User: What is the target?

Advisor: It is a DarT domain-containing protein from Pseudomonadota, and the sequence considered here may be just one domain of it.

User: Here is the target sequence: MATTIQQYALERGIKNLLHFTRESNLNSILQRGLVTRDVLAKEGYSSFNDNVRADYTNAVCLSIGFPNYKMWHGIKQDNVGVDWVIVAVSPSALWTLNCAYCTANAALSSVASIPLMQRQSLSAFQEMYADIPGKERVKLGIADSFPTNPQAEVLMLQGVPKNYIFGVIASTAAQEDRLRGQYPNLKIFMKPGYFSYRSDWSYWKKGV

And here is the starting design, a 78-residue minibinder: SEEREREMEKYLQYLIKAFKVFHEDMNLKEIEGFLGVAVQALSDSLFEKLLKNVRKYPQYKKHKKKIEKHIKKAKAKK

Co-folded model of the target and the binder:
Amino acid sequence: MATTIQQYALERGIKNLLHFTRESNLNSILQRGLVTRDVLAKEGYSSFNDNVRADYTNAVCLSIGFPNYKMWHGIKQDNVGVDWVIVAVSPSALWTLNCAYCTANAALSSVASIPLMQRQSLSAFQEMYADIPGKERVKLGIADSFPTNPQAEVLMLQGVPKNYIFGVIASTAAQEDRLRGQYPNLKIFMKPGYFSYRSDWSYWKKGV
Amino acid sequence: SEEREREMEKYLQYLIKAFKVFHEDMNLKEIEGFLGVAVQALSDSLFEKLLKNVRKYPQYKKHKKKIEKHIKKAKAKK
């Protein structure tokens, strides 16, 4: 039985935390890390993080293992023509940085009503992997490292320092080539499937 | 690279399966979006394999002219 966040993350085989964003944000992210909206405003940046929600203006949202495709779908529809990338963050952020664990979208009232300290415990982290009636993990057939609900997220309460970023995921060969040319020392992965729905998406057509 | 091509082939198989399951529920805009993303993510040869597969379905046939015009535009941006 795991007794720490680190032990449980390792038992789950978690290999990455993921943040989708505009390609145009990437240079700033690589230099400054993933910073909260309030920090961006203080430093005079006008860029916005598409993952920012009304209930947590001081947090950066990350997904474990696979992006929150349900939230991302709506954002893509509202921002046609944007080149998107996925920033890959070390799983060590889960046990070395100040974060909260949410079993669904953090803006959902049933999640947001839970006091923040109660979402920072090992039990809160483990609850991201609990079976949901009708959506038991064995039925979903998802990787052990993926949270049950595809909208589950980790809130990084003071953002993510740049040294936690180990790579970037591109959606196309052209994007991969451009990023390799622009950032020759960056690890670039070309994985189109990460920009699509999670394999069990048919179970999540309605709500969260 | 060989790694890039393997990832594109995995994505092709995902797309073929996704369209088979959901084509009846897709309107024209959704089909255009699906194929627009695919044309950018796949090599030309793999995209043609996808098209060969999806052209069989009634939802594609119903909107064939508009879909193929959209594909032509999407390829021009590539």

Where does it sit?

Advisor: On a patch formed by two stretches of the target, Ser171 to Asp177 and Met190 to Lys205, which together supply helices, loops and a short piece of strand. The binder approaches mainly with its first helix. All structures and binding outcomes here are computed, and none has been checked by experiment.

User: Taking the start as the current lead, does the E7W variant still hold onto the target as well as before?

Advisor: No, it is predicted to hold on far less well. The binder's Glu7, in helix 1, lies against target Met190 and forms a salt bridge with Lys191. With tryptophan there, the binder cannot be placed reliably. Losing the charge pair is a likely cause, and the added bulk may contribute.

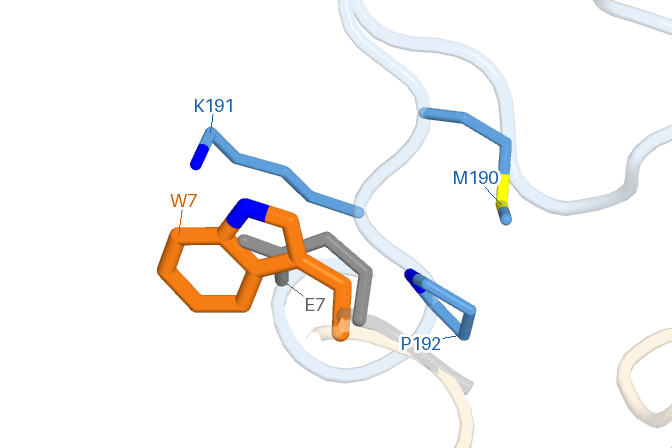
E7W laid onto the earlier design's pose, with the old side chain gray, the new one orange and target Met190, Lys191 and Pro192 blue. Here and below, any dashes link polar atoms that lie close in one sampled model; some don't hold up in repeat predictions, and the text doesn't count them.

User: What's the binding verdict on Y14K?

Advisor: Unfavorable: weaker predicted binding. Tyr14 reaches from binder helix 1 to touch target Ser196 and hydrogen-bond to the backbone of Tyr197. The variant's placement is uncertain, but a flexible lysine is probably a poor substitute for a rigid ring that holds a hydroxyl in position.

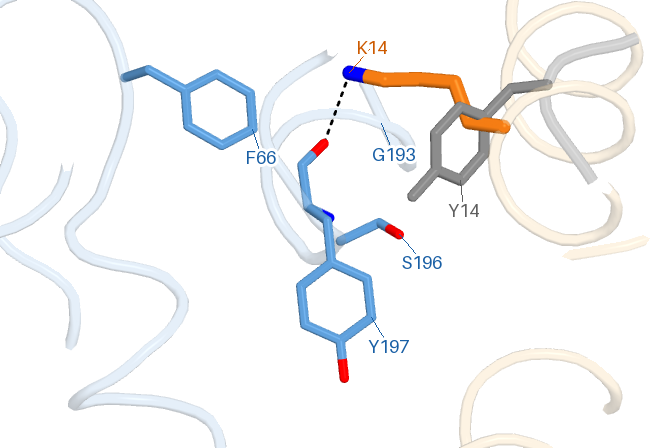
Y14K with target Phe66, Gly193, Ser196 and Tyr197.

User: Will the target be bound less tightly after Y14N?

Advisor: Yes, far less tightly in the prediction, and again the binder has no dependable position. Asparagine can form hydrogen bonds, but it may be too short to reach the target backbone. Both replacements suggest that polarity alone cannot do the tyrosine's job.

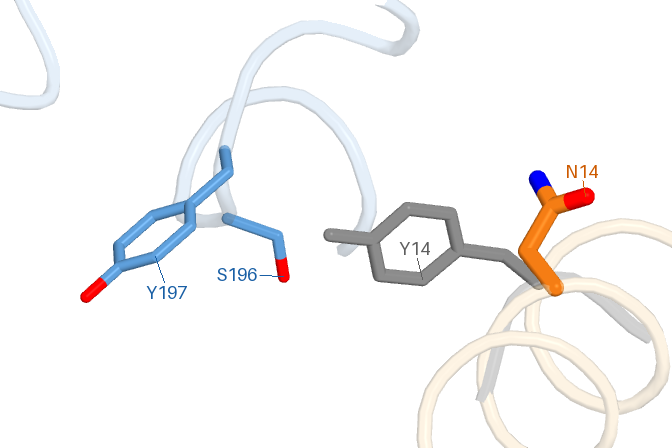
Y14N laid onto the earlier pose, beside target Ser196 and Tyr197.

User: Can the Y11W + A41S variant out-bind the current lead?

Advisor: No, it is predicted to fall far short. In the lead, binder Tyr11 in helix 1 covers target Pro192 and Gly193 and hydrogen-bonds to Ser196, while binder Ala41 in helix 2 meets the same proline. No trustworthy complex emerges for the variant. A larger ring may crowd this spot, or a polar serine may suit the proline poorly, but the effects cannot be separated.

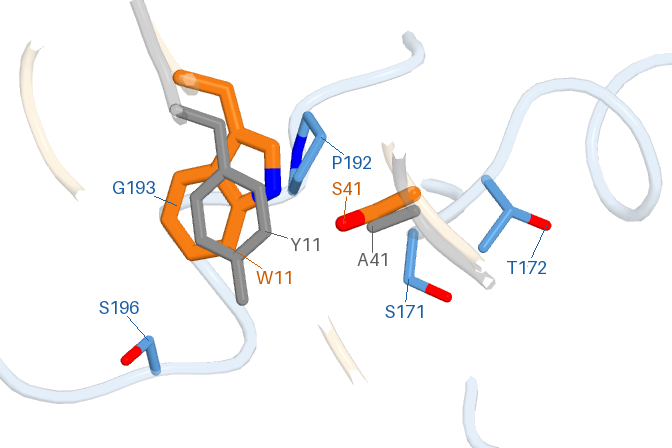
Y11W + A41S with target Ser171, Thr172, Pro192, Gly193 and Ser196.

User: Would swapping the current lead for the E7Y variant improve our hit against the target?

Advisor: No, it is a large predicted setback, with no reliable binding arrangement. Like tryptophan, tyrosine puts a neutral aromatic ring where the binder's glutamate pairs with target Lys191. The shared result suggests that this lead needs the negative charge, the slimmer shape or both.

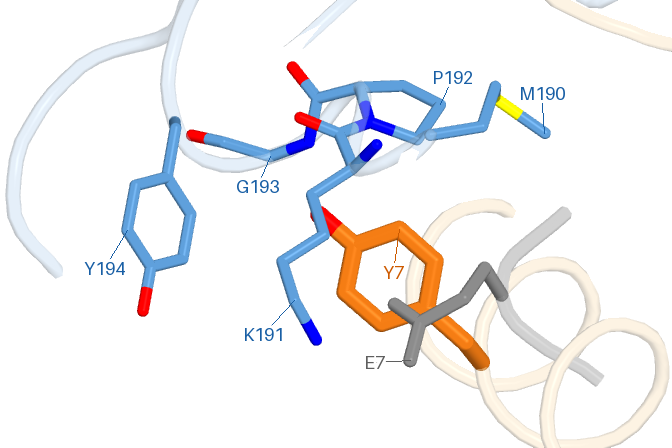
E7Y laid onto the earlier pose, near target Met190 through Tyr194.

User: Which direction does binding move with F22K + A41T?

Advisor: Sharply downward, as modelled. The binder's Phe22, late in helix 1, rests against target Trp201, Ser202 and Lys205. A lysine there might be repelled by Lys205, while a branched threonine replacing binder Ala41 might crowd target Pro192. The variant's position is too uncertain to test either idea, and neither edit can be blamed alone.

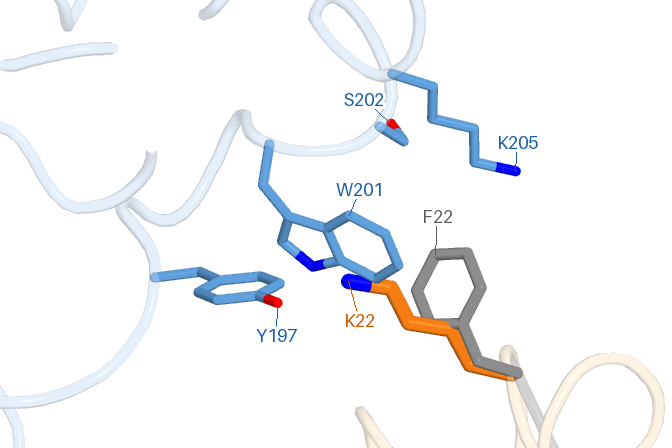
F22K laid onto the earlier pose, with target Tyr197, Trp201, Ser202 and Lys205.

User: Does the K52E variant still hold on as well as the current lead?

Advisor: Yes, it is expected to hold about as well. Binder position 52 is in helix 3, and neither lysine nor glutamate there makes lasting contact with the target, which probably explains why the charge reversal matters so little. The edit is not carried forward.

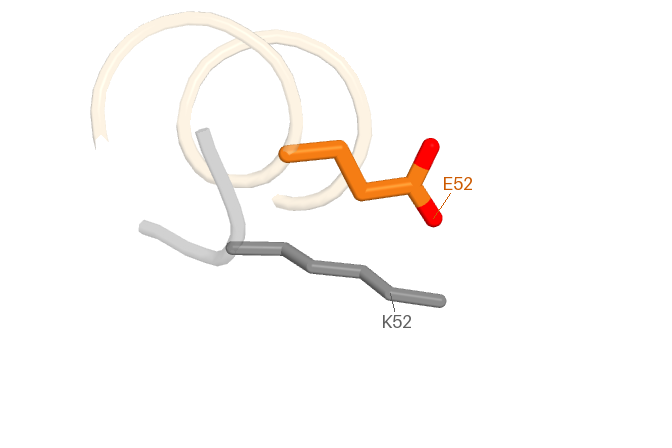
K52E, with no target residue close enough to be drawn.

User: What's the verdict on R4L?

Advisor: Unfavorable: much weaker predicted binding. Arg4, near the start of binder helix 1, forms salt bridges with target Glu176 and Asp177 and lies along Ala173 and Met190. The leucine variant finds no convincing placement. Leucine offers a nonpolar surface but cannot pair with those acids, which plausibly accounts for the loss.

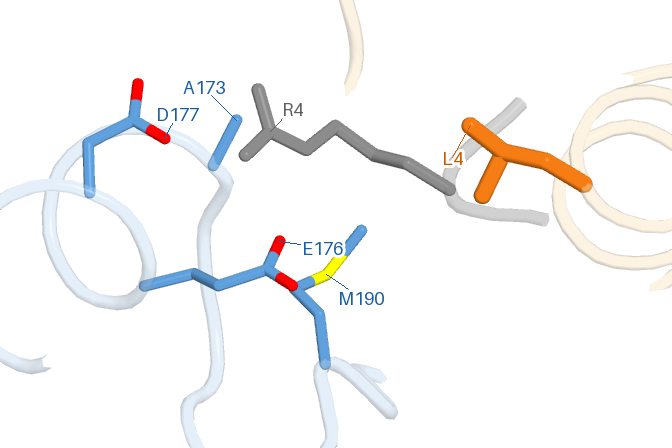
R4L laid onto the earlier pose, with target Ala173, Glu176, Asp177 and Met190.

User: Will the target be bound less tightly after R4K?

Advisor: Yes, the computed binding is far weaker, and the complex is again poorly defined. Lysine keeps the positive charge, so charge alone seems insufficient. Arginine's longer reach and flat guanidinium group may be what lets it engage target Glu176 and Asp177 together.

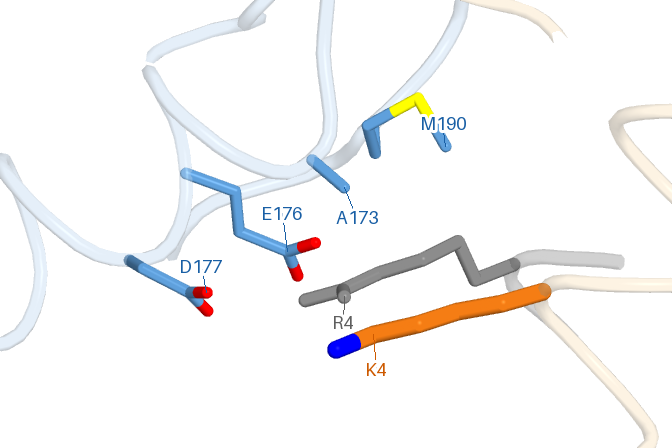
R4K with target Ala173, Glu176, Asp177 and Met190.

User: Can the V37H variant out-bind the current lead?

Advisor: Yes, the prediction says it can, and it becomes the current lead. Val37, in binder helix 2, has no consistent contact with the target. Histidine hydrogen-bonds to target Ser171 and sits against Pro192 and Phe195, so its polar ring appears to reach a surface that valine misses.

Elsewhere, the backbone of binder Asp25 gains a hydrogen bond to target Lys205, binder Glu30 forms a salt bridge with that lysine, and binder Met26 meets target Trp201. Binder Tyr11 loses its hydrogen bond to target Ser196. Some of the benefit may come from this wider adjustment.

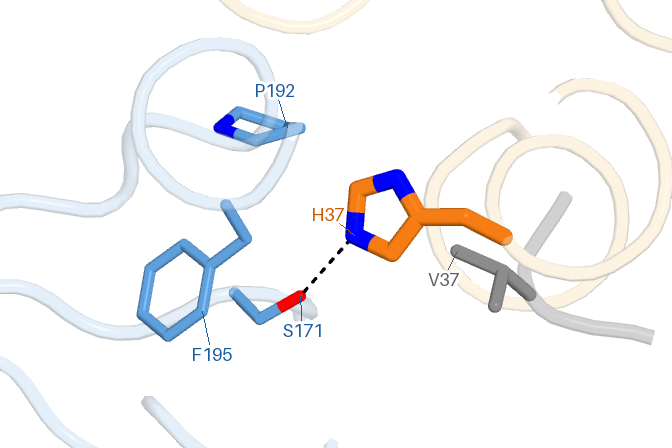
V37H with target Ser171, Pro192 and Phe195.

User: Would swapping the current lead for the F34W + A41L variant improve our hit?

Advisor: No, the modelled result is a large setback. Both edits are in binder helix 2, and both positions keep their partners: target Tyr197 and Trp201 for position 34, and Pro192 for position 41. However, binder His37 loses its hydrogen bond to target Ser171 and its contact with Pro192, bonding to the Phe195 backbone instead. Binder Glu30 also gains packing against target Lys205. Extra bulk may shift the helix unfavorably, though which edit is responsible is unresolved.

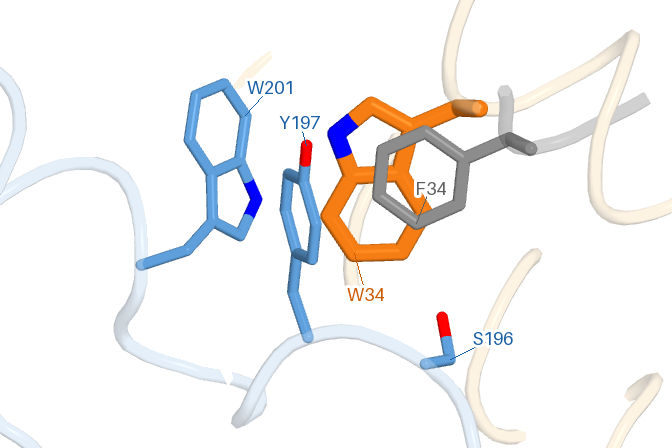
F34W with target Ser196, Tyr197 and Trp201.

User: Which direction does binding move with Y11F + F22H?

Advisor: Upward, in the prediction, and both edits join V37H in the current lead. Binder Phe11 still covers target Pro192 and Gly193 but no longer touches Ser196. The tyrosine's hydrogen bond there is already absent after V37H, so removing the hydroxyl may cost little.

Binder His22 keeps the phenylalanine's contacts with target Trp201 and Ser202 and adds hydrogen bonds to Ser202 and the backbone of Ser199. A polar ring plausibly suits this serine-rich stretch, but neither edit is tested alone.

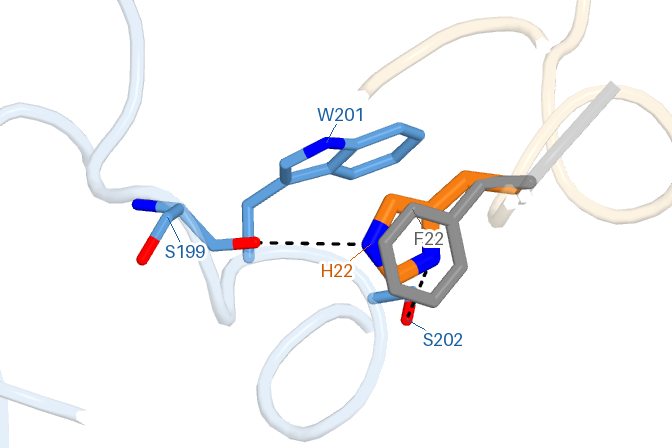
F22H with target Ser199, Trp201 and Ser202.

User: Does the M26V variant still hold onto the target as well as before?

Advisor: No, its predicted hold is far weaker. Binder position 26 lies in the loop between helices 1 and 2, and both methionine and valine touch target Trp201, so the contacts do not explain the drop. Perhaps the long, flexible methionine fits the ring more closely.

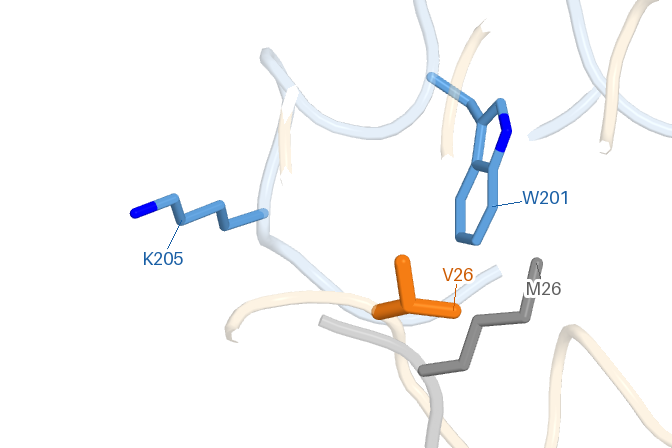
M26V with target Trp201 and Lys205.

User: What's the binding verdict on E7R + E30R?

Advisor: Unfavorable: binding is expected to be much weaker. In the lead, binder Glu7 pairs with target Lys191 and touches Met190, while binder Glu30 in helix 2 pairs with target Lys205 and touches Trp201. The variant has no credible placement. Arginines would set positive charges against both lysines, a likely penalty, although each edit's share is unknown.

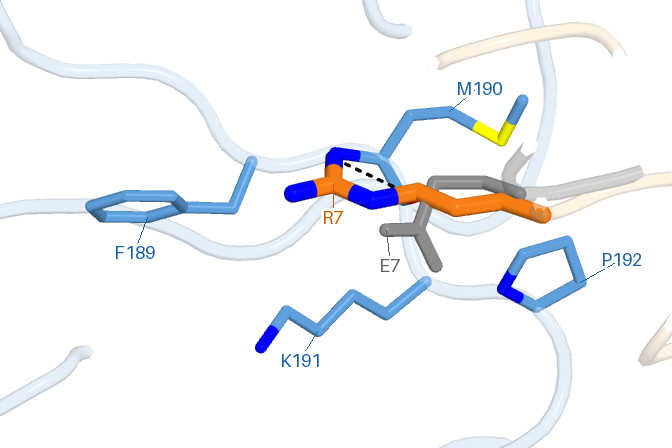
E7R with target Phe189, Met190, Lys191 and Pro192.

User: Will the target be bound less tightly after A18F?

Advisor: No, more tightly according to the prediction, so A18F joins the current lead. Ala18, in binder helix 1, only grazes target Trp201, whereas phenylalanine lies against both Tyr197 and Trp201, probably filling space beside those rings.

Around it, binder Tyr14 gains a hydrogen bond to the backbone of target Ser199, and binder Asp25 now touches target Trp201 and hydrogen-bonds to Ser202. Binder Phe34 gives up its contacts with target Tyr197 and Trp201, as though the new ring takes over its role, and binder Glu7 leaves target Met190.

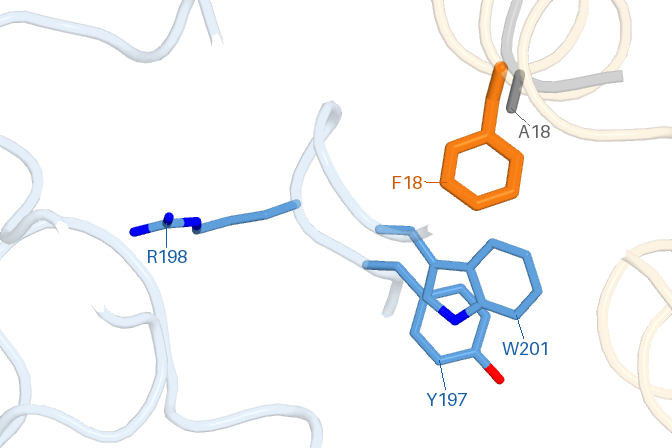
A18F with target Tyr197, Arg198 and Trp201.

User: Can the D25W variant out-bind the current lead?

Advisor: No, the prediction is roughly a tie, and the edit is not kept. At the end of binder helix 1, tryptophan retains the backbone hydrogen bond to target Lys205, loses contact with Trp201 and touches Ser202 without hydrogen-bonding to it. Binder Tyr14 shifts from target Ser199 to Ser196, and binder Glu7 returns to target Met190. The gains and losses seem to cancel.

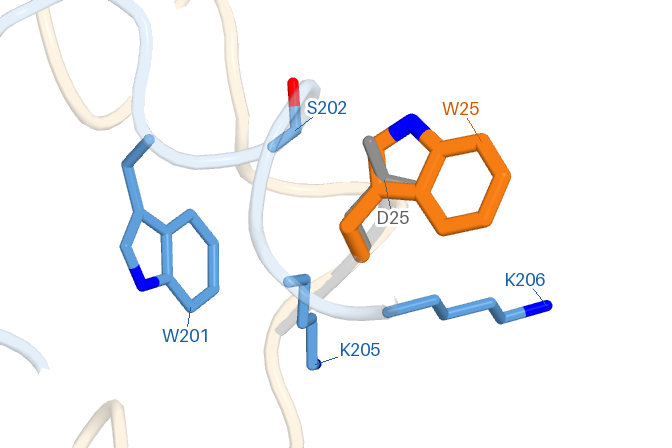
D25W with target Trp201, Ser202, Lys205 and Lys206.

User: Which design ranks best overall?

Advisor: The one carrying Y11F + A18F + F22H + V37H. Its predicted binding is far better than the start's, and its interface is modelled with confidence.

Its sequence is: SEEREREMEKFLQYLIKFFKVHHEDMNLKEIEGFLGHAVQALSDSLFEKLLKNVRKYPQYKKHKKKIEKHIKKAKAKK

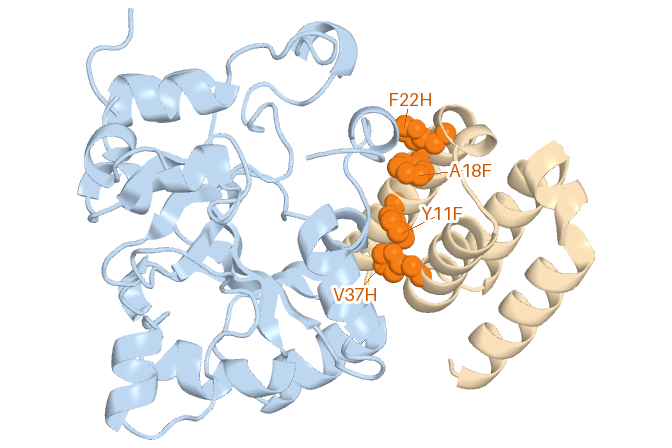
The whole final complex, with the target pale blue, the binder pale orange and the side chains that differ from the start as orange spheres.

User: What does this target want from a binder?

Advisor: Along binder helix 1, the predictions favor arginine at position 4 for target Glu176 and Asp177, and tyrosine at 14 to reach the backbone of Tyr197 and Ser199. The best design also sets Met8 against target Met190 and Phe11 over target Pro192 and Gly193.

Around target Trp201, they favor close packing bordered by polar contacts: phenylalanine at binder position 18, methionine at 26 and, on the evidence of paired edits only, histidine at 22 and glutamate at 30. Histidine is favored at binder position 37, where it reaches target Ser171 and Phe195. Alanine is the safest choice at 41, although its replacements all come with a second edit.

The predictions argue against trading binder Arg4 even for lysine, replacing Tyr14 with a polar side chain that lacks its ring, or shortening Met26 to valine. They also caution against putting positive charge opposite the target's lysines. Binder Glu7 is best left alone too: it has no steady contact in the final model, but every variant that replaces it in an earlier lead is predicted to bind far more weakly.